Reading a nanobody interface with a NIPSNAP family protein

The starting design is a nanobody that sits across a helical patch and an adjoining strand of its target, a NIPSNAP family protein from Pseudomonadota. All structures and binding outcomes here come from prediction, and none has been measured.

The target sequence is: MIVEQRTYTLHPGRGPDYLAIYGEETYAASQRILGNMIGVFTTEIGELNQFITMVAYDSWEERAERRRQLRADPAYLRYSPQVRPMIVRQESKILIPAPFAPLK

The starting nanobody is: QVQLQESGGGLVQPGGSLRLSCAASGLTSSIVEASWYRQAPGKERELVATTDYEVNITQYADSVKGRFTISRDNAKNTVSLQMNSLKPEDTAVYYCNLGAERRGTQYYYWGQGTQVTVSS

The two are predicted to dock like this:
Amino acid sequence: MIVEQRTYTLHPGRGPDYLAIYGEETYAASQRILGNMIGVFTTEIGELNQFITMVAYDSWEERAERRRQLRADPAYLRYSPQVRPMIVRQESKILIPAPFAPLK
Amino acid sequence: QVQLQESGGGLVQPGGSLRLSCAASGLTSSIVEASWYRQAPGKERELVATTDYEVNITQYADSVKGRFTISRDNAKNTVSLQMNSLKPEDTAVYYCNLGAERRGTQYYYWGQGTQVTVSS
């Protein structure tokens, strides 16, 4: 398994709007299409104004295909242009689960 | 340092055409997304056209479909918006937006905007 952490750094003050639009427009499609969403988070302390998702996949190939499907989904296509002005940058990290911890 | 400059705006009569250009300087990574947004006085910024080059999907606002065409010249880091059959409701400041990726991080860059006015 691999885990992708995606971090969206937002303009100050845009967090509530981003969260509302994501929750209303694309969260259900993201859960369905990506398959194994671990969680969706915002930052409380540290670098503020961040929206974070974590999704598990069996392989790089599965991740690539599921994300391709998401980016072509009608819900995502309606959502993406609305929130793009709110985003400063987005980052992806691919995490490898440690063998002694629950996620394997 | 990345800088975007829009050009090609101006005053045009209804039914006329303009071609907007967005030139990027200082960009060292590949453009993976390109968009044009517009903002009329008293309105929120709205999408005009966008292309996701990684999945080859282009979207247009319903109000501009068939009249506007987004394109790019990746060798020159230039994105264009061809605007035909212009209407008074197309009057706005037009903003270029580019997404460029390096090492798993995608940054969005915005131009300063160029005014388009469609009036008799």

Residues are numbered sequentially along each chain, not by an antibody scheme. The binder's CDR2 lies against target Arg68, Arg71, Ala72 and Leu77, while CDR3 pairs its backbone with the strand from Val88 to Ser92. Between these regions, target Arg84 meets all three CDRs, and the binder's framework covers target Pro81 and Pro85. Each trial alters the working design, meaning the best so far.

Trial 1 is E33D, in CDR1, where glutamate forms a salt bridge with target Arg84. The model says the substitution leaves the interface about as strong as before. Aspartate keeps the bridge, so a shorter acid apparently serves equally well. Glu33 stays.

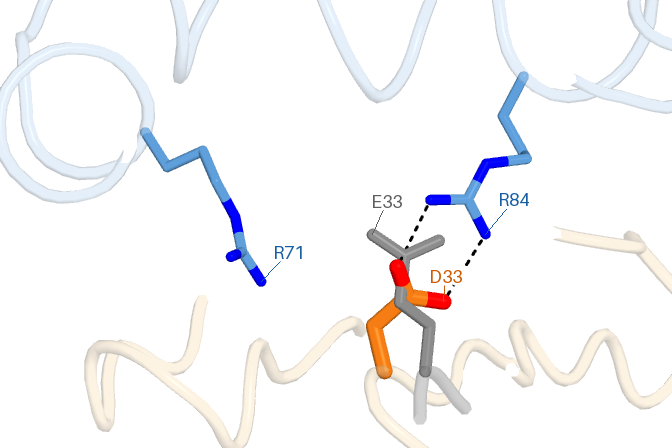
E33D with target Arg71 and Arg84, showing the old side chain in gray, the new one in orange and target residues in blue. Here and below, any dashes link polar atoms that lie close in one sampled model; the text follows the consensus of the predictions, so the two can differ.

Trial 2 is Q59G, in CDR2. The glutamine rests against target Leu77 and hydrogen bonds to its backbone. The predicted verdict is a severely impaired binder. Glycine makes no lasting contact, which suggests that the lost side chain is an important anchor. Gln59 stays.

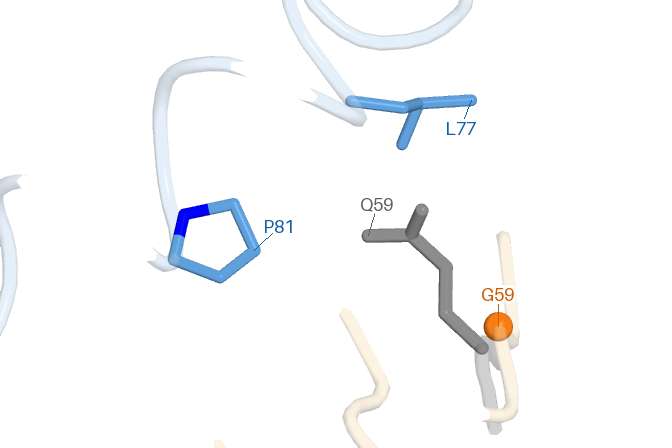
Q59G with target Leu77 and Pro81.

Trial 3 is S35G+V55E+G104H+Y108T. In CDR1, Ser35 hydrogen bonds to target Arg84, and in CDR2, Val55 touches target Arg68 and Arg71. In CDR3, Gly104 and Tyr108 pair backbones with target Ser92 and Val88, and the tyrosine also lies against Arg84, Ile87 and Gln90. Against the working design, the variant is predicted to be far weaker and is dropped. Glu55 bridges to both neighboring arginines, but binder Asp52 loses its bridge to Arg71. Gly35 loses contact, and His104 and Thr108 make only backbone bonds. The losses may outweigh the new charge pairs, though no single substitution can be blamed.

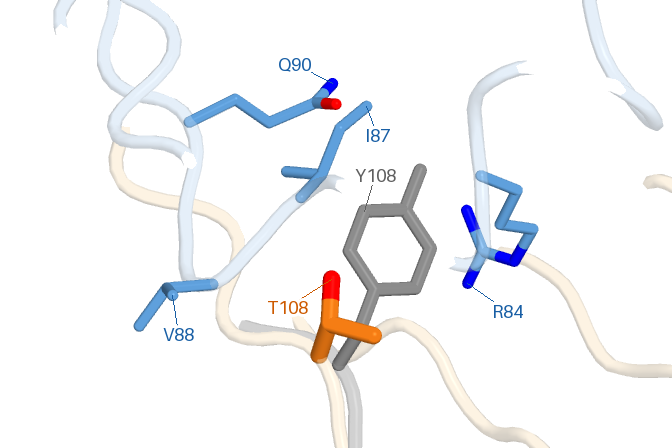
Y108T with target Arg84, Ile87, Val88 and Gln90.

Trial 4 is Y108N, removing the ring that touches target Arg84, Ile87 and Gln90. With it in place, the binder is predicted to match the working design. Asparagine keeps the Val88 pairing and hydrogen bonds to Arg84 and the Ile87 backbone, so polar bonds plausibly compensate for lost packing. Tyr108 stays.

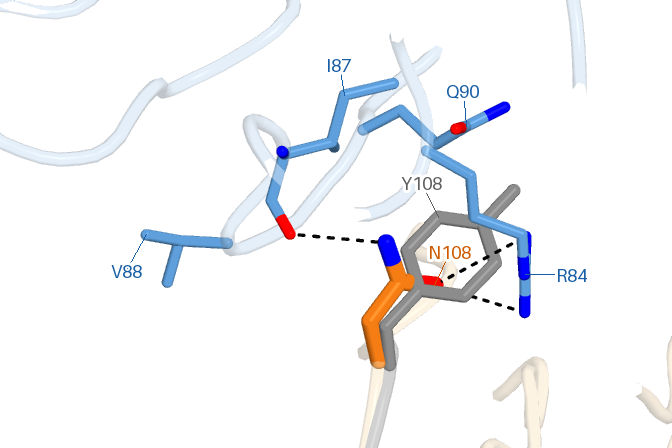
Y108N with target Arg84, Ile87, Val88 and Gln90.

Trial 5 is T50Q+Q59E, both in CDR2, where Thr50 hydrogen bonds to target Arg84 and Gln59 to the target Leu77 backbone. Predicted affinity sinks below that of the working design, and the pair is dropped. Gln50 only grazes the target, and binder Ser35 loses its bond to Arg84. Glu59 still touches Leu77, but a carboxylate cannot donate a hydrogen bond to a backbone carbonyl. Either substitution could be responsible.

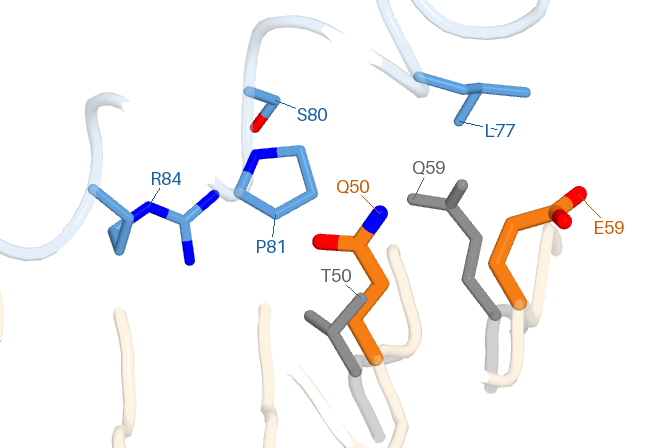
T50Q+Q59E with target Leu77, Ser80, Pro81 and Arg84.

Trial 6 is T50L, replacing the threonine that bonds to target Arg84. The model says binding holds roughly steady. Leucine finds no stable contact, and binder Ser35 and Asn97 also let go of Arg84. These contacts seem dispensable, which casts suspicion on Q59E in the previous trial. Thr50 stays for now.

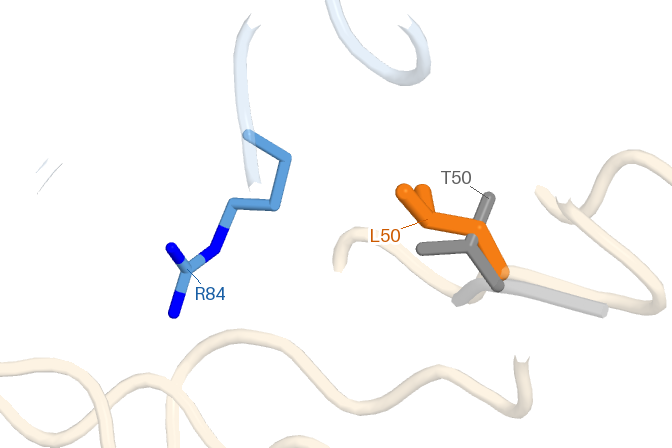
T50L with target Arg84.

Trial 7 is Y108G, stripping away the side chain that lies against target Arg84, Ile87 and Gln90. The computed verdict is an impaired binder, so Tyr108 stays. Glycine merely brushes Val88, and binder Gln106 loses a hydrogen bond to Gln90. Unlike asparagine, glycine offers nothing in exchange for the ring, and its flexibility may loosen the strand pairing.

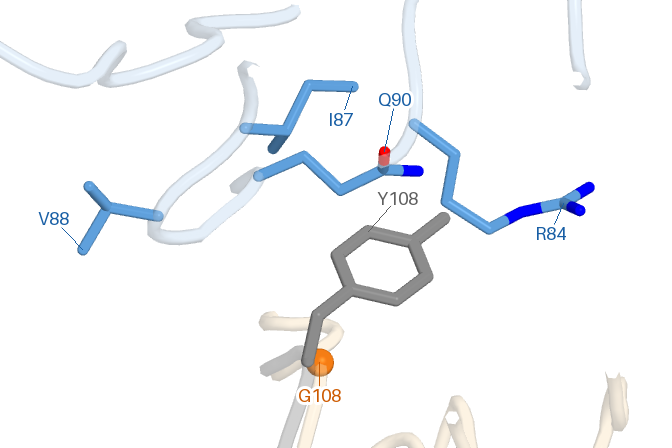
Y108G with target Arg84, Ile87, Val88 and Gln90.

Trial 8 is Q106R, in CDR3. The glutamine pairs backbones with target Gln90, leans on it and makes a further hydrogen bond to it. Compared with the working design, the variant is predicted to be stronger. Arginine keeps the pairing and packing, but gives up the extra bond and brings positive charge near target Arg71. These contacts do not explain the gain. Q106R is carried forward.

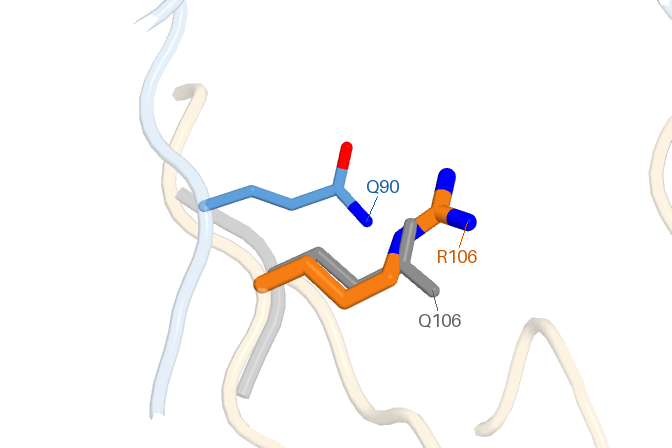
Q106R with target Gln90.

Trial 9 is T50N+N97L. Thr50 hydrogen bonds to target Arg84, which Asn97 in CDR3 now only skims. With both in place, the binder is expected to outbind the working design. Both new side chains settle against Arg84, and binder Tyr37 gains a hydrogen bond to it as Ser35 loses one. A snugger fit around the arginine may be the reason, though the credit cannot be divided. Both are carried forward.

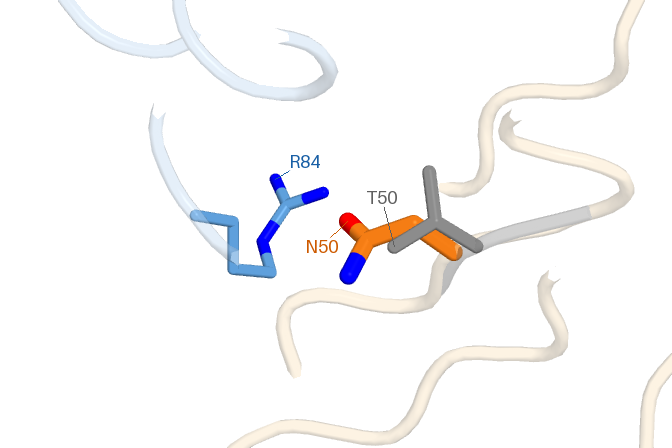
T50N with target Arg84.

Trial 10 is S30T+G99E+G104N+T105M. Ser30 in CDR1 and Gly99 in CDR3 make no regular target contact, Gly104 pairs with target Ser92, and Thr105 touches target Arg89 and Glu91. Predicted affinity rises above that of the working design. Glu99 adds a salt bridge to Arg84, Asn104 adds a bond to the Ser92 backbone, and binder Asn50 now hydrogen bonds to Arg84 in place of Tyr37. Met105 keeps the threonine's partners, and Thr30 remains out of contact. The added polar contacts are plausible contributors, but none is tested alone. All four substitutions are carried forward.

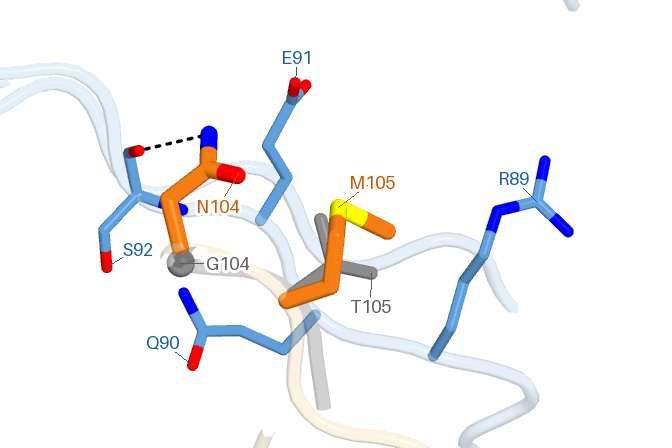
G104N+T105M with target Arg89, Gln90, Glu91 and Ser92.

Trial 11 is Y108K, where the ring now lies along target Ile87, Val88 and Arg89. The model says the substitution weakens the interface. Of these residues, lysine reaches only Ile87, and binder Asn50 loses hold of Arg84. A flexible, positive chain is probably a poor replacement for a broad ring among arginines. Tyr108 stays.

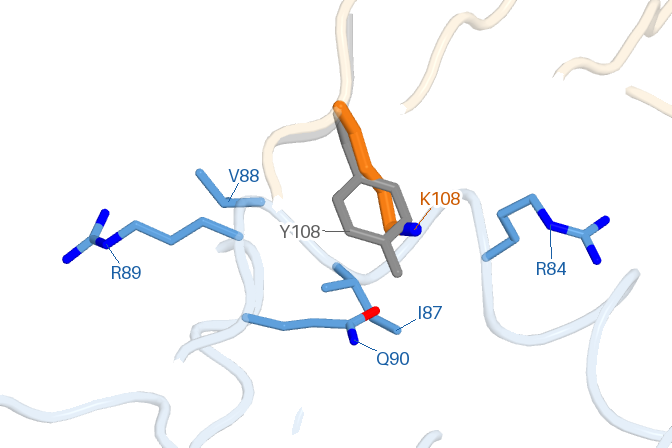
Y108K with target Arg84, Ile87, Val88, Arg89 and Gln90.

Trial 12 is E54Y, in CDR2, where glutamate touches target Arg71 and forms a salt bridge with it. The predicted verdict is an equivalent binder. Tyrosine lies against target Arg68 instead. The new packing may offset the lost bridge, or the bridge may matter little while binder Asp52 also engages Arg71. Glu54 stays.

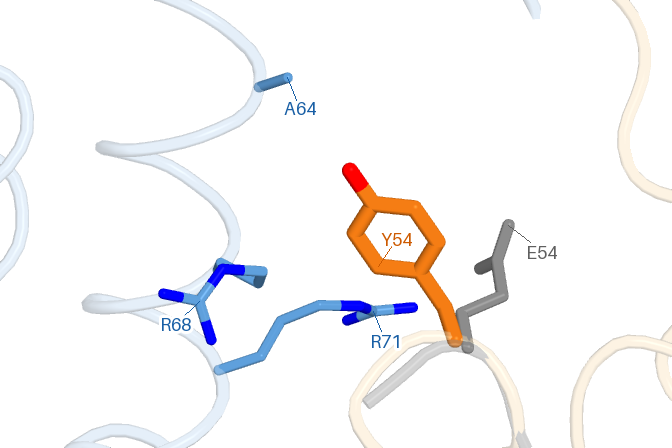
E54Y with target Ala64, Arg68 and Arg71.

Trial 13 is Q59L+Y108V. Gln59 bonds to the target Leu77 backbone, and Tyr108 covers target Ile87 through Arg89. Set beside the working design, the variant is computed to be much weaker and is dropped. Leucine touches Leu77 without the hydrogen bond, while valine touches Ile87 and pairs backbones with Val88. Both substitutions may contribute, and the result fits the idea that position 59 needs a hydrogen bond donor.

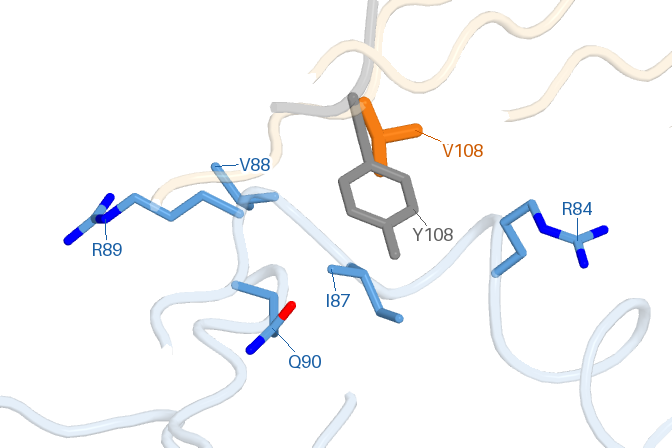
Y108V with target Arg84, Ile87, Val88, Arg89 and Gln90.

Trial 14 is R106Y+Y108N. Arg106 pairs with target Gln90 and sits near Arg71, while Tyr108 covers target Ile87 through Arg89. With these in place, the binder is predicted to underperform the working design, which is retained. Tyr106 keeps the pairing and rests on Gln90, Asn108 bonds to the backbones of Arg84, Ile87 and Val88, and binder Asn50 loses Arg84. Since Y108N was neutral earlier, losing Arg106 is a reasonable suspect, but the surrounding design has changed too.

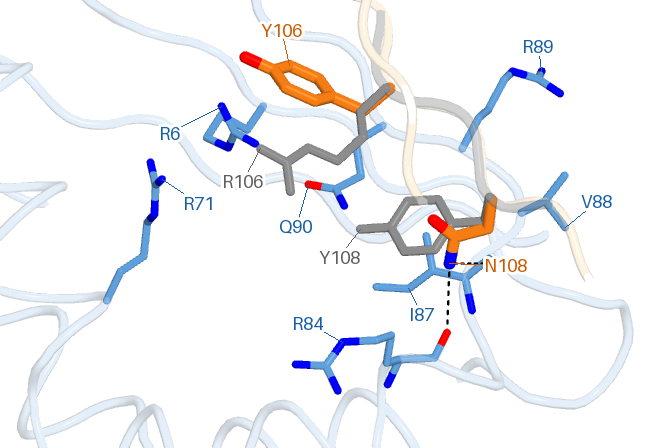
R106Y+Y108N with target Arg71, Arg84, Ile87, Val88, Arg89 and Gln90.

Trial 15 is Y108F, removing the hydroxyl from the ring that covers target Ile87, Val88 and Arg89. Predicted affinity stays about level with that of the working design. Phenylalanine touches the same residues, suggesting that the hydroxyl adds little. Tyr108 stays.

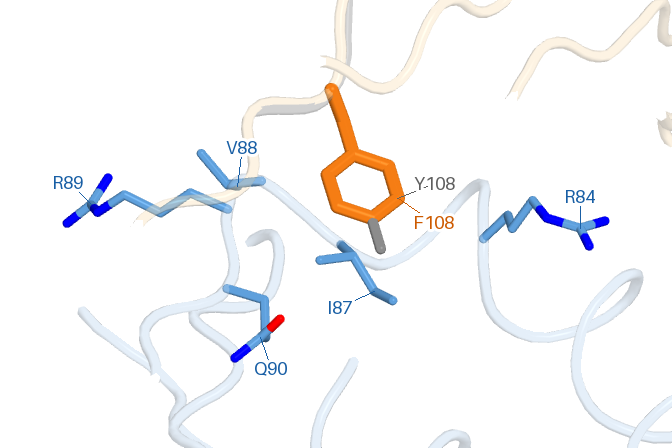
Y108F with target Arg84, Ile87, Val88, Arg89 and Gln90.

Trial 16 is N50D+Y108K. Asn50 touches and hydrogen bonds to target Arg84, and Tyr108 lies along target Ile87 through Arg89. The model says the pair greatly weakens the interface, so it is dropped. Asp50 forms a salt bridge with Arg84, while Lys108 touches Ile87, bonds to Gln90 and places its positive charge near Arg84. The loss exceeds that of Y108K alone, so the extra acid seems to hurt here, perhaps by crowding binder Glu33 and Glu99.

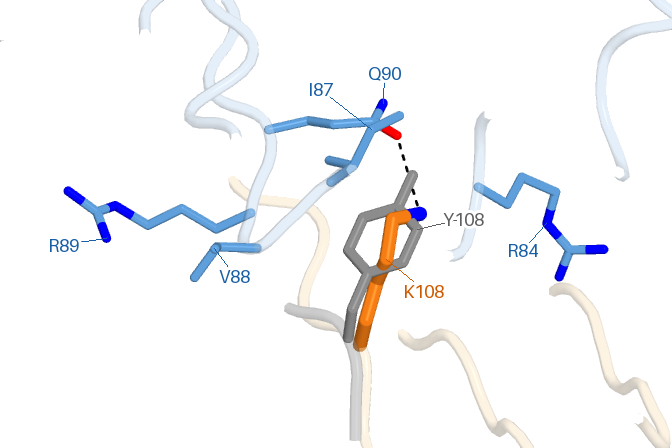
Y108K with target Arg84, Ile87, Val88, Arg89 and Gln90.

Trial 17 is S35E, where the serine now makes only glancing contact with target Arg84. The computed verdict is a severely impaired binder, and Ser35 stays. Glutamate forms a salt bridge with Arg84, but binder Tyr37 loses its contacts with target Pro81, and Asn50 loses its bond to Arg84. A larger, charged side chain probably disrupts an already well-filled site.

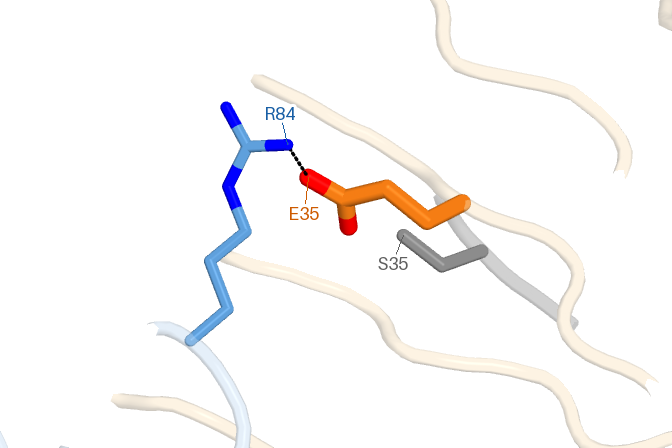
S35E with target Arg84.

The best design overall is the one from trial 10, carrying S30T+T50N+N97L+G99E+G104N+T105M+Q106R. It is predicted to bind far better than the start, and its interface is modelled with confidence.

Its sequence is: QVQLQESGGGLVQPGGSLRLSCAASGLTSTIVEASWYRQAPGKERELVANTDYEVNITQYADSVKGRFTISRDNAKNTVSLQMNSLKPEDTAVYYCLLEAERRNMRYYYWGQGTQVTVSS

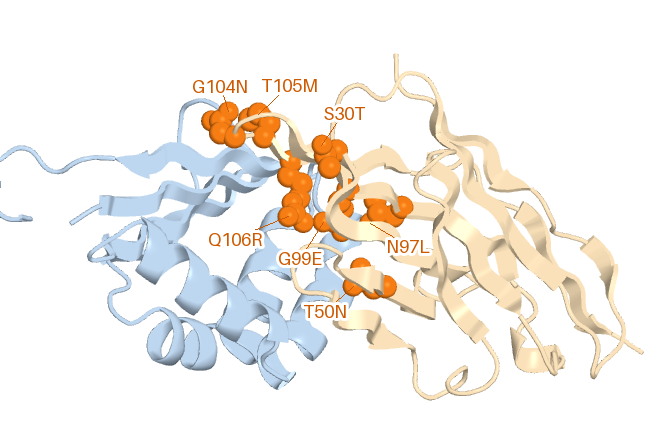
The whole final complex, with the target in pale blue, the binder in pale orange and side chains that differ from the start as orange spheres.

The predictions favor a binder that surrounds target Arg84 with acids at positions 33 and 99 and neutral side chains such as Asn50 and Leu97. They favor keeping Ser35 small and Gln59 bonded to the target Leu77 backbone. In the best model, binder Tyr37, Leu47 and Trp110 cover the target's Pro81 and Pro85, and Asp52 and Glu54 meet target Arg71, although position 54 also accepts tyrosine.

Along the target strand, the predictions favor backbone pairing through binder positions 104 and 106, with arginine at 106 for reasons the contacts leave open. Position 108 suits tyrosine or phenylalanine, and asparagine is tolerated in the starting design. They argue against glycine or lysine at 108, against losing the hydrogen bond at 59, and against crowding more acids around Arg84, since a new salt bridge can accompany weaker predicted binding when neighboring contacts give way.